# Side-chain changes in a minibinder against Segetibacter phosphoglycerate mutase

A histidine lying next to an arginine is the signature residue of this site on phosphoglycerate mutase from Segetibacter, the target of a 75-residue minibinder. All structures and outcomes below are computed predictions, plausible but untested by experiment.

Target sequence: MHTTVILVRHAEKDTVGGNDPVLSAVGNKRAARLQETLKEYKPDAFYSTNFKRTKETLLPWAKAAGKEIQVYDPATQTSLADLFKTQQGKTLVVVGHSNTIPQLVNLITGTNQYQQLPDTEYSKIFIVTIPNVGSPDVKVLTF

Starting binder: MRASDMTTERLRFELDYRLDGDSAAAAGFNSRAELERDLEIFEELEARGAELSPERRAIFRRMRRVRRARRRRSQ

Folding the sequences together gives this model.
């Protein structure tokens, strides 16, 4: 029995709206593509930071799954990583930011392997598998 | 949490995800609350002598001008 954590950066944001813009048209298409790419997974929970762009990246998928989006504070990701390690048999989906998502992967795995994503990088999916015994595994997909 | 209570590392980390996106995102229009929080972080970094890239310095200057202009209209 293992925990699966799926982590992505928010999709493309609009160029207007200050520091909390909605998704652009391209971003909305990417949010739909995320759901389609990962349709074989059955998420148990959805986590987002408190920004429109991160919430909107998950909203279509969370609604289709009948789940609420749980808001987390990216400034205190150590406690989130610890929580995820206790979620045996669950599939969790997390959306954050170009700096917070690699940091969270590193926190879950106990490594420093992943760096902040380039500003133009919206296509990476991190899939972390946390076994009951042994080291976590990370797969990186493109979508 | 007040910027003065945060480490320099945490201030940079928060600024990065608040301004997350391409360079164009930094030129957007902010609400008063958003502008004040961004400036609080920038001004604390400046007070500590923390380096800012030329791009970040330009964003900071623009935000100061916007705050100044808004304060004049509210008088």
């Amino acid at each position: 029995m293992h925990t699966t954590v799926i982590l992505v950066r928010h999709a493309e944001k609009d160029t207007v709206g200050g520091n909390d813009p909605v998704l652009s048209a391209v971003g909305n298409k990417r949010a739909a593509r995320l759901q389609e790419t990962l349709k074989e997974y059955k998420p148990d929970a959805f986590y987002s930071t408190n920004f429109k762009r991160t919430k909107e990246t998950l909203l279509p998928w969370a609604k289709a799954a009948g789940k609420e989006i749980q808001v987390y504070d990216p400034a205190t990701q150590t406690s989130l990583a610890d929580l995820f390690k206790t979620q045996q048999g669950k599939t969790l989906v997390v959306v954050g930011h170009s700096n917070t998502i690699p940091q969270l992967v590193n926190l879950i795995t106990g490594t420093n392997q992943y760096q902040q994503l380039p500003d133009t990088e919206y296509s990476k999916i991190f899939i972390v598998t946390i076994p009951n015994v042994g080291s976590p595994d990370v797969k990186v997909l493109t979508f | 949490m007040r910027a003065s209570d945060m480490t320099t590392e945490r201030l940079r980390f928060e600024l990065d995800y608040r301004l997350d996106g391409d360079s164009a995102a930094a030129a957007g229009f902010n609400s008063r609350a958003e502008l004040e929080r961004d400036l609080e972080i920038f001004e604390e970094l400046e007070a500590r002598g923390a380096e800012l890239s030329p791009e970040r310095r330009a964003i900071f200057r623009r935000m100061r001008r916007v705050r100044r202009a808004r304060r004049r209209r509210s008088q």

Mutations are always in the binder. Each mutant is made from, and compared with, the parent sequence, meaning the best design up to that point.

## 1. p.Gly21Tyr

The mutation p.Gly21Tyr replaces a loop glycine that only grazes target Arg9, Lys13 and Tyr122. Our calculations indicate that it disfavors complex formation. The tyrosine rests against target Asp119, but neighboring binder Asp20 loses its hydrogen bonds to target Ser98 and its contact with target His97. The added bulk probably unsettles the loop.

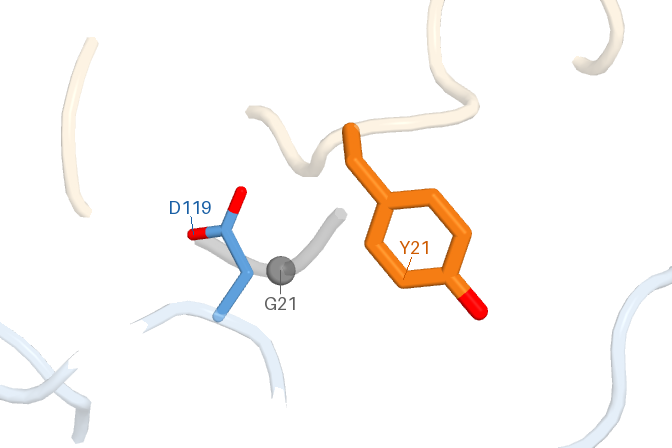
Binder p.Gly21Tyr near target Asp119, with the old binder overlaid on the new pose (old residue gray, new orange, target blue). The close-ups each come from a single predicted structure, whose polar contacts are dashed; the text counts only contacts that most of the models share.

## 2. p.Phe13Val and p.Phe29Glu

Binder Phe13, in helix 1, lies against target Asn99, Thr100 and Gln103, and its backbone hydrogen-bonds to Asn99. Binder Phe29, in the loop, has no consistent contact. The p.Phe13Val, p.Phe29Glu mutant is predicted to bind less tightly than the parent sequence. No reliable docked arrangement emerges. Valine may be too small to replace the ring, although the paired mutations cannot be separated.

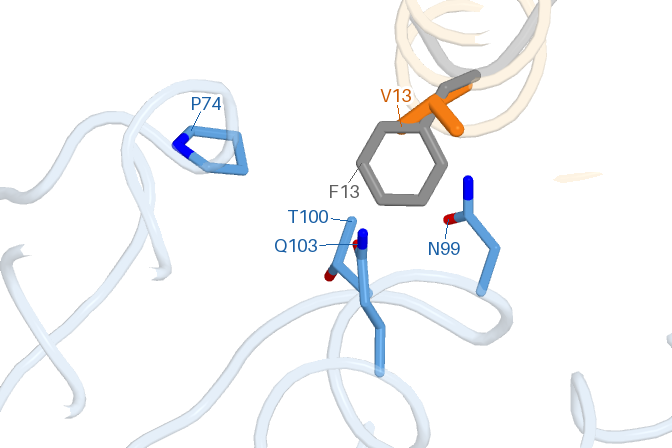
Binder p.Phe13Val with target Pro74, Asn99, Thr100 and Gln103.

## 3. p.Asp20Ala

Binder Asp20, in the loop, forms a salt bridge with target Arg9, hydrogen-bonds to target His10 and Ser98, and touches target His97. When p.Asp20Ala is introduced, predicted binding is greatly weakened. The binder's placement becomes uncertain. Alanine offers neither charge nor side-chain hydrogen bonds, which suggests that the carboxylate anchors the binder in this basic pocket.

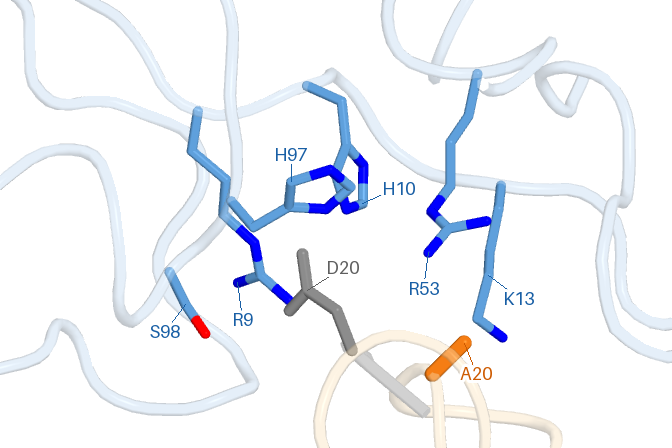
Binder p.Asp20Ala with target Arg9, His10, His97 and Ser98.

## 4. p.Asp20Glu

The mutation p.Asp20Glu lengthens the same acidic side chain, which faces target Arg9, His10 and Ser98, by a methylene group. In this mutant, modelled recognition of the target is improved over the parent sequence. Glu20 retains those partners, adds a salt bridge to target Arg53, and hydrogen-bonds to target His97 and, through its backbone, to target Lys13. Binder Ala26 and Phe29 also meet target Gly18 and Gly17, respectively. The extra reach probably lets the carboxylate engage both arginines. This mutant becomes the parent sequence.

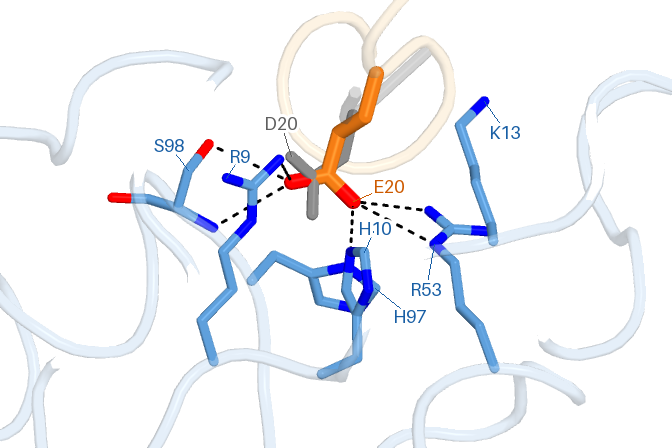
Binder p.Asp20Glu with target Arg9, His10, Lys13, Arg53, His97 and Ser98.

## 5. p.Glu20Ile

Binder Glu20, which bridges target Arg9 and Arg53, is replaced by a branched hydrocarbon in p.Glu20Ile. The mutation severely compromises predicted affinity. No dependable complex is obtained. Taken with the alanine mutant, this implies that nonpolar side chains, small or large, cannot satisfy the pocket.

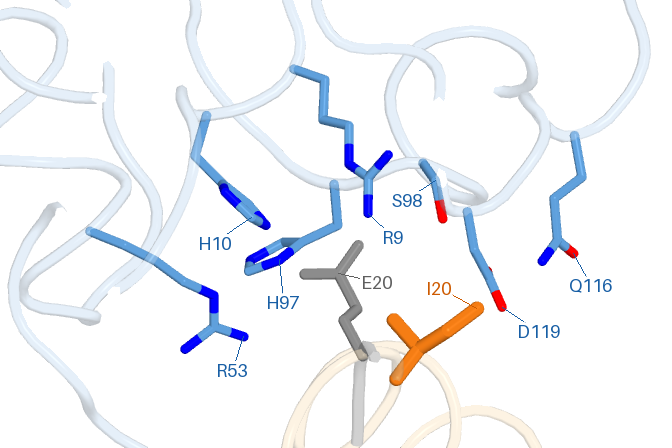
Binder p.Glu20Ile with target Arg9, His10, Arg53, His97 and Ser98.

## 6. p.Phe13Met and p.Glu20Asp

Here p.Phe13Met removes the ring lying on target Asn99, Thr100 and Gln103, while p.Glu20Asp shortens the acid between the target arginines. Our calculations indicate that the pair strongly disfavors complex formation. The binder has no well-defined position. Aspartate supports a complex in the starting design, so losing the ring probably adds to the cost of the shorter acid.

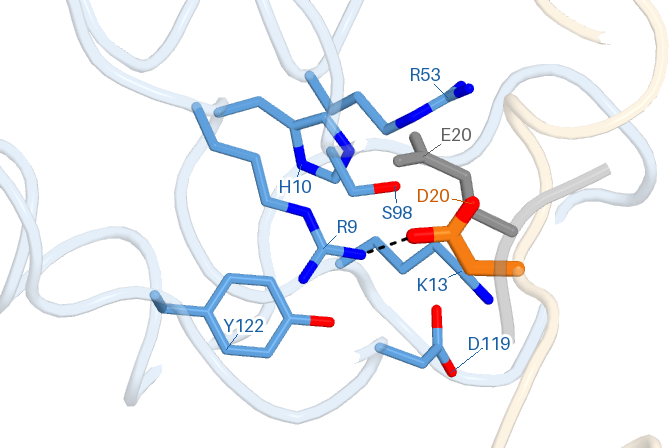
Binder p.Glu20Asp with target Arg9, His10, Arg53 and Ser98.

## 7. p.Tyr17Lys and p.Asp22Leu

Binder Tyr17, in helix 1, nestles among target Phe51, Pro74, His97 and Thr100, with a backbone hydrogen bond to target Arg53. Binder Asp22, in the loop, pairs with target Lys13. The p.Tyr17Lys, p.Asp22Leu mutant is expected to bind far less tightly than the parent sequence. Its docking is unresolved. Loss of the ring, loss of the salt bridge and a new positive charge near the basic pocket could each contribute.

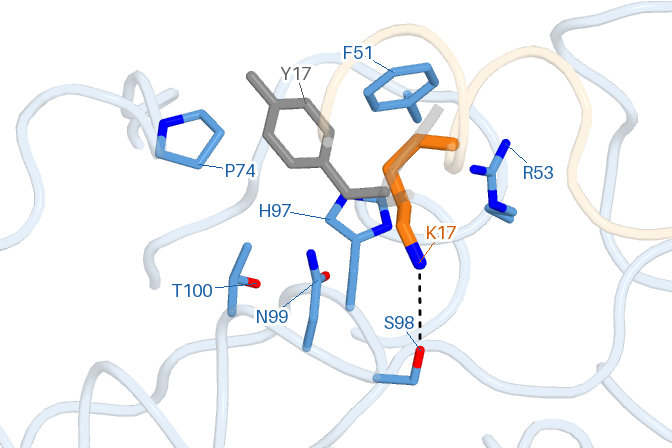
Binder p.Tyr17Lys with target Phe51, Arg53, Pro74, His97 and Thr100.

## 8. p.Arg10Leu

Binder Arg10, in helix 1, only brushes target Ala75. When p.Arg10Leu is introduced, predicted binding is essentially unchanged. The leucine makes no lasting contact, and binder Glu20 loses its hydrogen bond to target His97. The arginine appears to contribute little, and the parent sequence is retained.

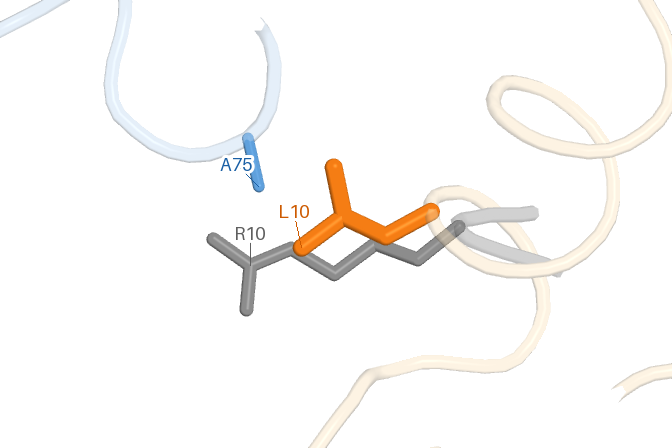
Binder p.Arg10Leu with target Ala75.

## 9. p.Tyr17Met and p.Glu20Gln

The mutation p.Tyr17Met exchanges the ring beside target Phe51 and Pro74 for a flexible chain, and p.Glu20Gln neutralizes the acid facing target Arg9 and Arg53. In this mutant, computed recognition is much poorer than in the parent sequence. No credible binding mode is found. Glutamine keeps glutamate's length but cannot form salt bridges, a plausible cause that cannot be separated from the missing ring.

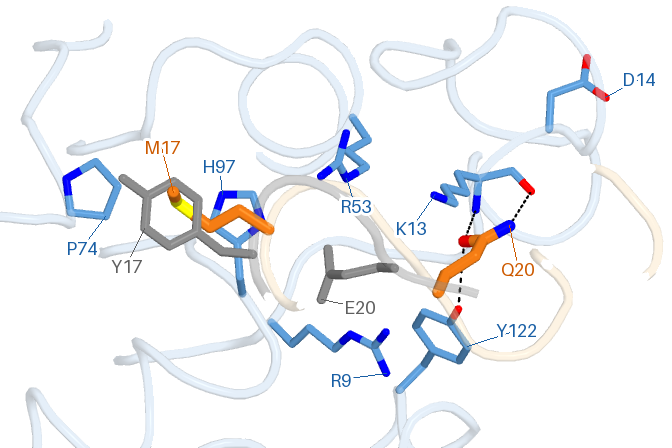
Binder p.Glu20Gln and p.Tyr17Met with target Arg9, Arg53, Pro74 and His97.

## 10. p.Phe13Met and p.Glu20Thr

This mutant combines p.Phe13Met, at the contact with target Asn99, Thr100 and Gln103, with p.Glu20Thr, at the salt bridges to the target arginines. The mutations sharply reduce predicted affinity. The model cannot place the binder with confidence. Threonine is probably a poor substitute because it is short and uncharged, though the methionine may share responsibility.

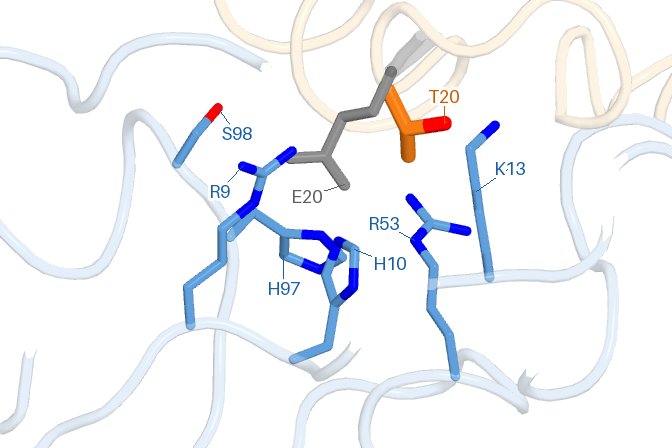
Binder p.Glu20Thr, overlaid on the earlier design's pose, with target Arg9, His10, Arg53 and His97.

## 11. p.Tyr17Ser and p.Ala26Thr

The mutation p.Tyr17Ser removes the ring among target Phe51, Pro74, His97 and Thr100, and p.Ala26Thr enlarges a loop residue resting on target Gly18. Our calculations indicate that together they strongly disfavor complex formation. The docking is again unreliable. Serine would leave the ring's space largely empty, and threonine might crowd the target loop.

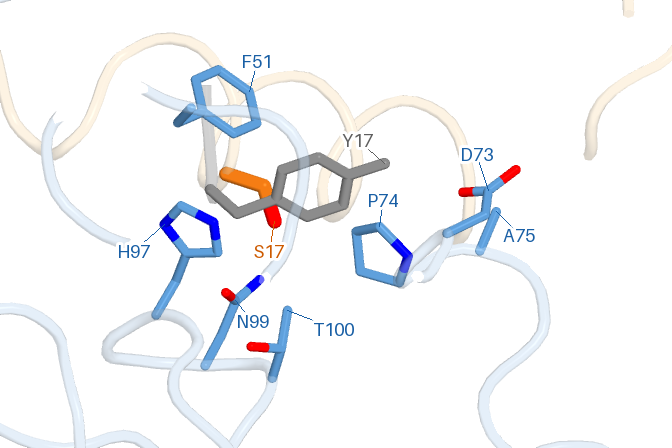
Binder p.Tyr17Ser, overlaid on the earlier design's pose, with target Phe51, Pro74, His97 and Thr100.

## 12. p.Phe13Tyr and p.Phe29Tyr

Binder Phe13 covers target Asn99, Thr100 and Gln103, while binder Phe29 now touches target Val16 and Gly17. The p.Phe13Tyr, p.Phe29Tyr mutant is predicted to bind about as tightly as the parent sequence. Tyr13 preserves the ring's contacts and adds hydrogen bonds to target Gln103 and the backbone of target Pro74. Tyr29 shifts to target Asn19, and binder Ala26 leaves target Gly18. Binder residues 17 to 19 also gain backbone hydrogen bonds. The new bonds may merely offset the cost of taking polar groups out of water. Neither mutation is carried forward.

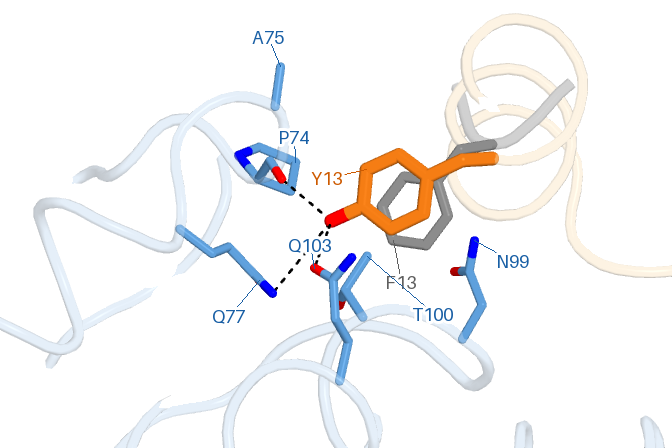
Binder p.Phe13Tyr with target Pro74, Asn99, Thr100 and Gln103.

## 13. p.Glu20Arg and p.Glu34Asp

The mutation p.Glu20Arg reverses the charge facing target Arg9 and Arg53, while p.Glu34Asp shortens a helix 2 acid lying near the like-charged target Asp20. When both are introduced, modelled binding is greatly weakened. No trustworthy complex results. Repulsion from the target arginines is the likeliest explanation, although the aspartate is not tested alone.

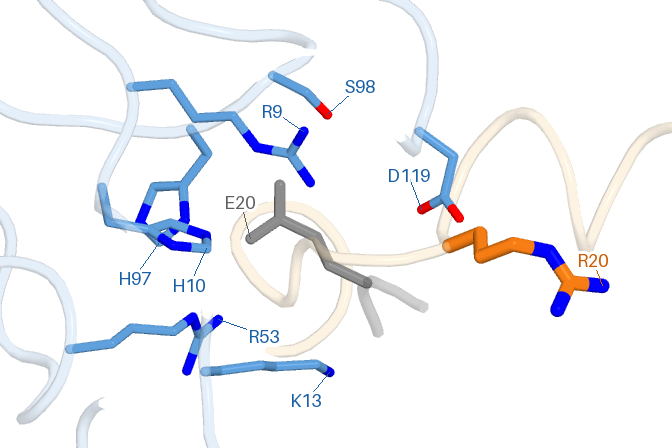
Binder p.Glu20Arg with target Arg9, His10, Lys13, Arg53 and His97.

## 14. p.Tyr17Asp

The single mutation p.Tyr17Asp puts a small acid in place of the ring contacting target Phe51, Pro74, His97 and Thr100. In this mutant, predicted recognition is far poorer than in the parent sequence. The binder lacks a settled position. This isolates position 17 and suggests, consistent with the lysine, methionine and serine mutants, that this partly nonpolar surface favors a broad ring.

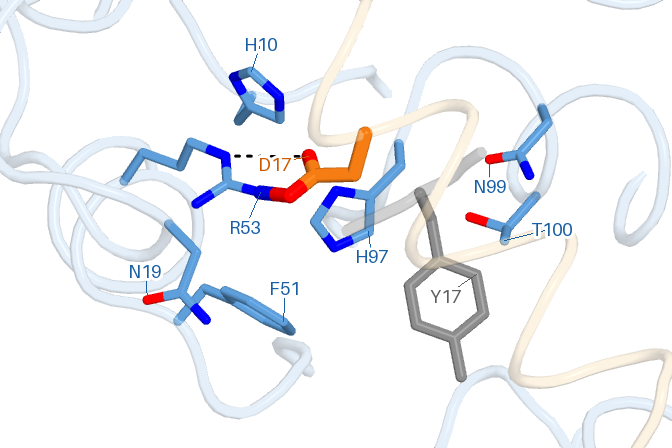
Binder p.Tyr17Asp with target Phe51, Arg53, His97 and Thr100.

## 15. p.Leu19Val and p.Asn30Tyr

Binder Leu19, at the end of helix 1, has only a glancing contact with target Asn19, whose backbone hydrogen-bonds to binder Asn30 in the loop. The p.Leu19Val and p.Asn30Tyr mutations severely compromise computed affinity. The complex is not confidently modelled. These modest contacts do not explain so large an effect, though β-branched valine might distort the helix just before binder Glu20.

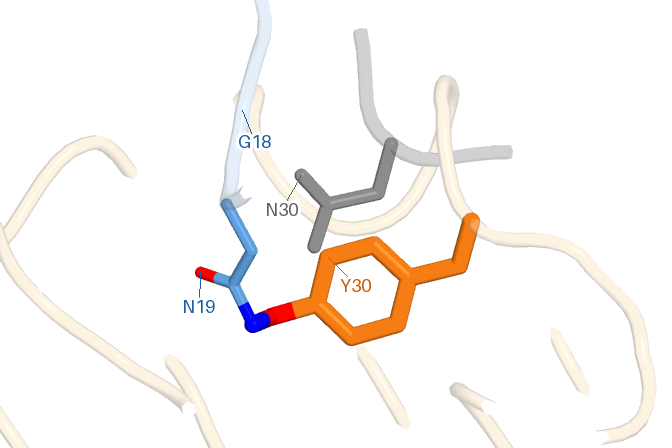
Binder p.Asn30Tyr with target Gly18 and Asn19.

## 16. p.Arg10Tyr and p.Glu34Thr

The mutation p.Arg10Tyr alters the residue skimming target Ala75, and p.Glu34Thr removes the negative charge near target Asp20. Our calculations indicate that the pair favors complex formation. Tyr10 lies against target Ala75 and hydrogen-bonds to its backbone, while Thr34 lightly touches target Asn19. Binder Glu20 loses its packing against target His97 and its backbone-mediated bonds with target Lys13 and Ser98. The gain may reflect the tyrosine's contacts, which leucine does not make, relief of repulsion, or both. Both mutations enter the parent sequence.

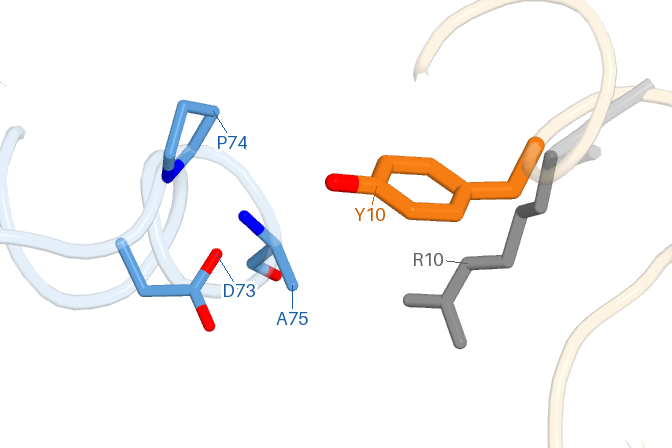
Binder p.Arg10Tyr with target Asp73, Pro74 and Ala75.

## 17. p.Glu20Asp and p.Arg61Glu

Binder Glu20 now pairs with target Arg53 and hydrogen-bonds to target His10 and His97, whereas binder Arg61, in helix 3, makes no regular contact. The p.Glu20Asp, p.Arg61Glu mutant is predicted to bind much less tightly than the parent sequence. Binder Asp20 engages target Arg9, His10 and Ser98, but misses Arg53 and sits near the like-charged target Asp119. Glu61 stays off the interface. Shorter reach probably contributes, as the earlier comparison of these acids suggests, but an indirect effect of Glu61 remains possible.

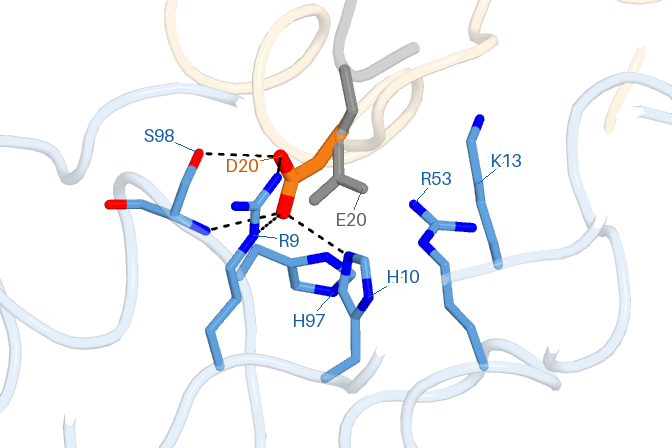
Binder p.Glu20Asp with target Arg9, His10, Arg53, His97 and Ser98.

## 18. p.Asn30Phe and p.Thr34Gln

Binder Asn30 hydrogen-bonds to the backbone of target Asn19, a residue that binder Thr34 just reaches. When p.Asn30Phe and p.Thr34Gln are introduced, predicted binding is improved. Phe30 covers target Gly18 and Asn19. Gln34 extends to target Asp20 and Phe51 and hydrogen-bonds to the backbone of target Asn50. Binder Tyr17, Arg18 and Ser31 gain backbone hydrogen bonds to target His97, Arg53 and Asn19, respectively. The pair plausibly widens the interface without restoring charge repulsion, though neither mutation can be credited alone. Both are kept.

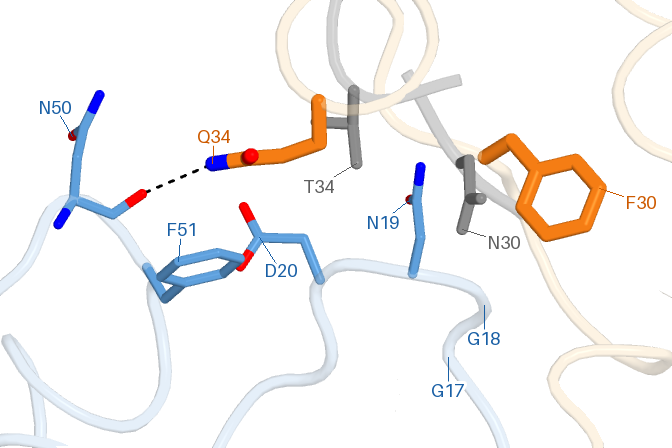
Binder p.Asn30Phe and p.Thr34Gln with target Gly18, Asn19, Asp20, Asn50 and Phe51.

## The best design and the target's preferences

Mutant 18 is the best design overall, carrying p.Arg10Tyr, p.Asp20Glu, p.Asn30Phe and p.Glu34Gln relative to the start. Its interface is confidently modelled, and its predicted binding is far better than that of the starting binder.

Final binder: MRASDMTTEYLRFELDYRLEGDSAAAAGFFSRAQLERDLEIFEELEARGAELSPERRAIFRRMRRVRRARRRRSQ

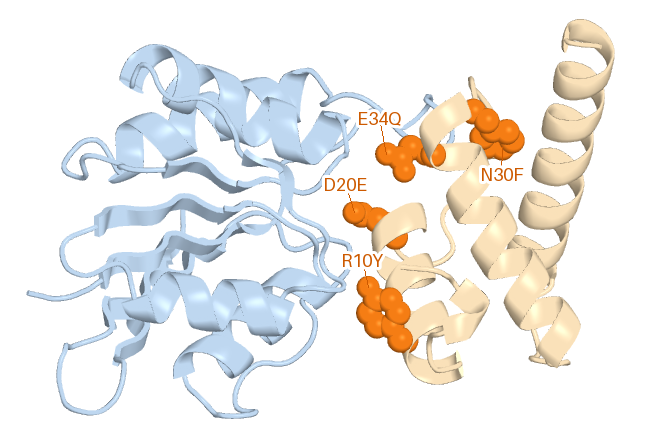
The final complex, with the target pale blue, the binder pale orange and side chains that differ from the start as orange spheres.

The predictions favor an acid at binder position 20, preferably glutamate, which reaches target Arg9, Arg53, His10 and His97. They also favor aromatic rings on helix 1: tyrosine at 17, against target Phe51, Pro74, His97 and Thr100, and phenylalanine or tyrosine at 13, against target Asn99, Thr100 and Gln103.

Around this core, the favored residues are tyrosine at binder position 10, beside target Ala75; phenylalanine at 30, over target Gly18 and Asn19; and neutral glutamine at 34, near target Asp20. The evidence for each comes from paired mutations, and a ring at 30 is no guarantee, since tyrosine there fares poorly alongside p.Leu19Val.

The predictions argue against an uncharged or positive residue at binder position 20, removing the ring at 13 or 17, replacing Gly21 with a bulky side chain and, more tentatively, placing an acid at 34.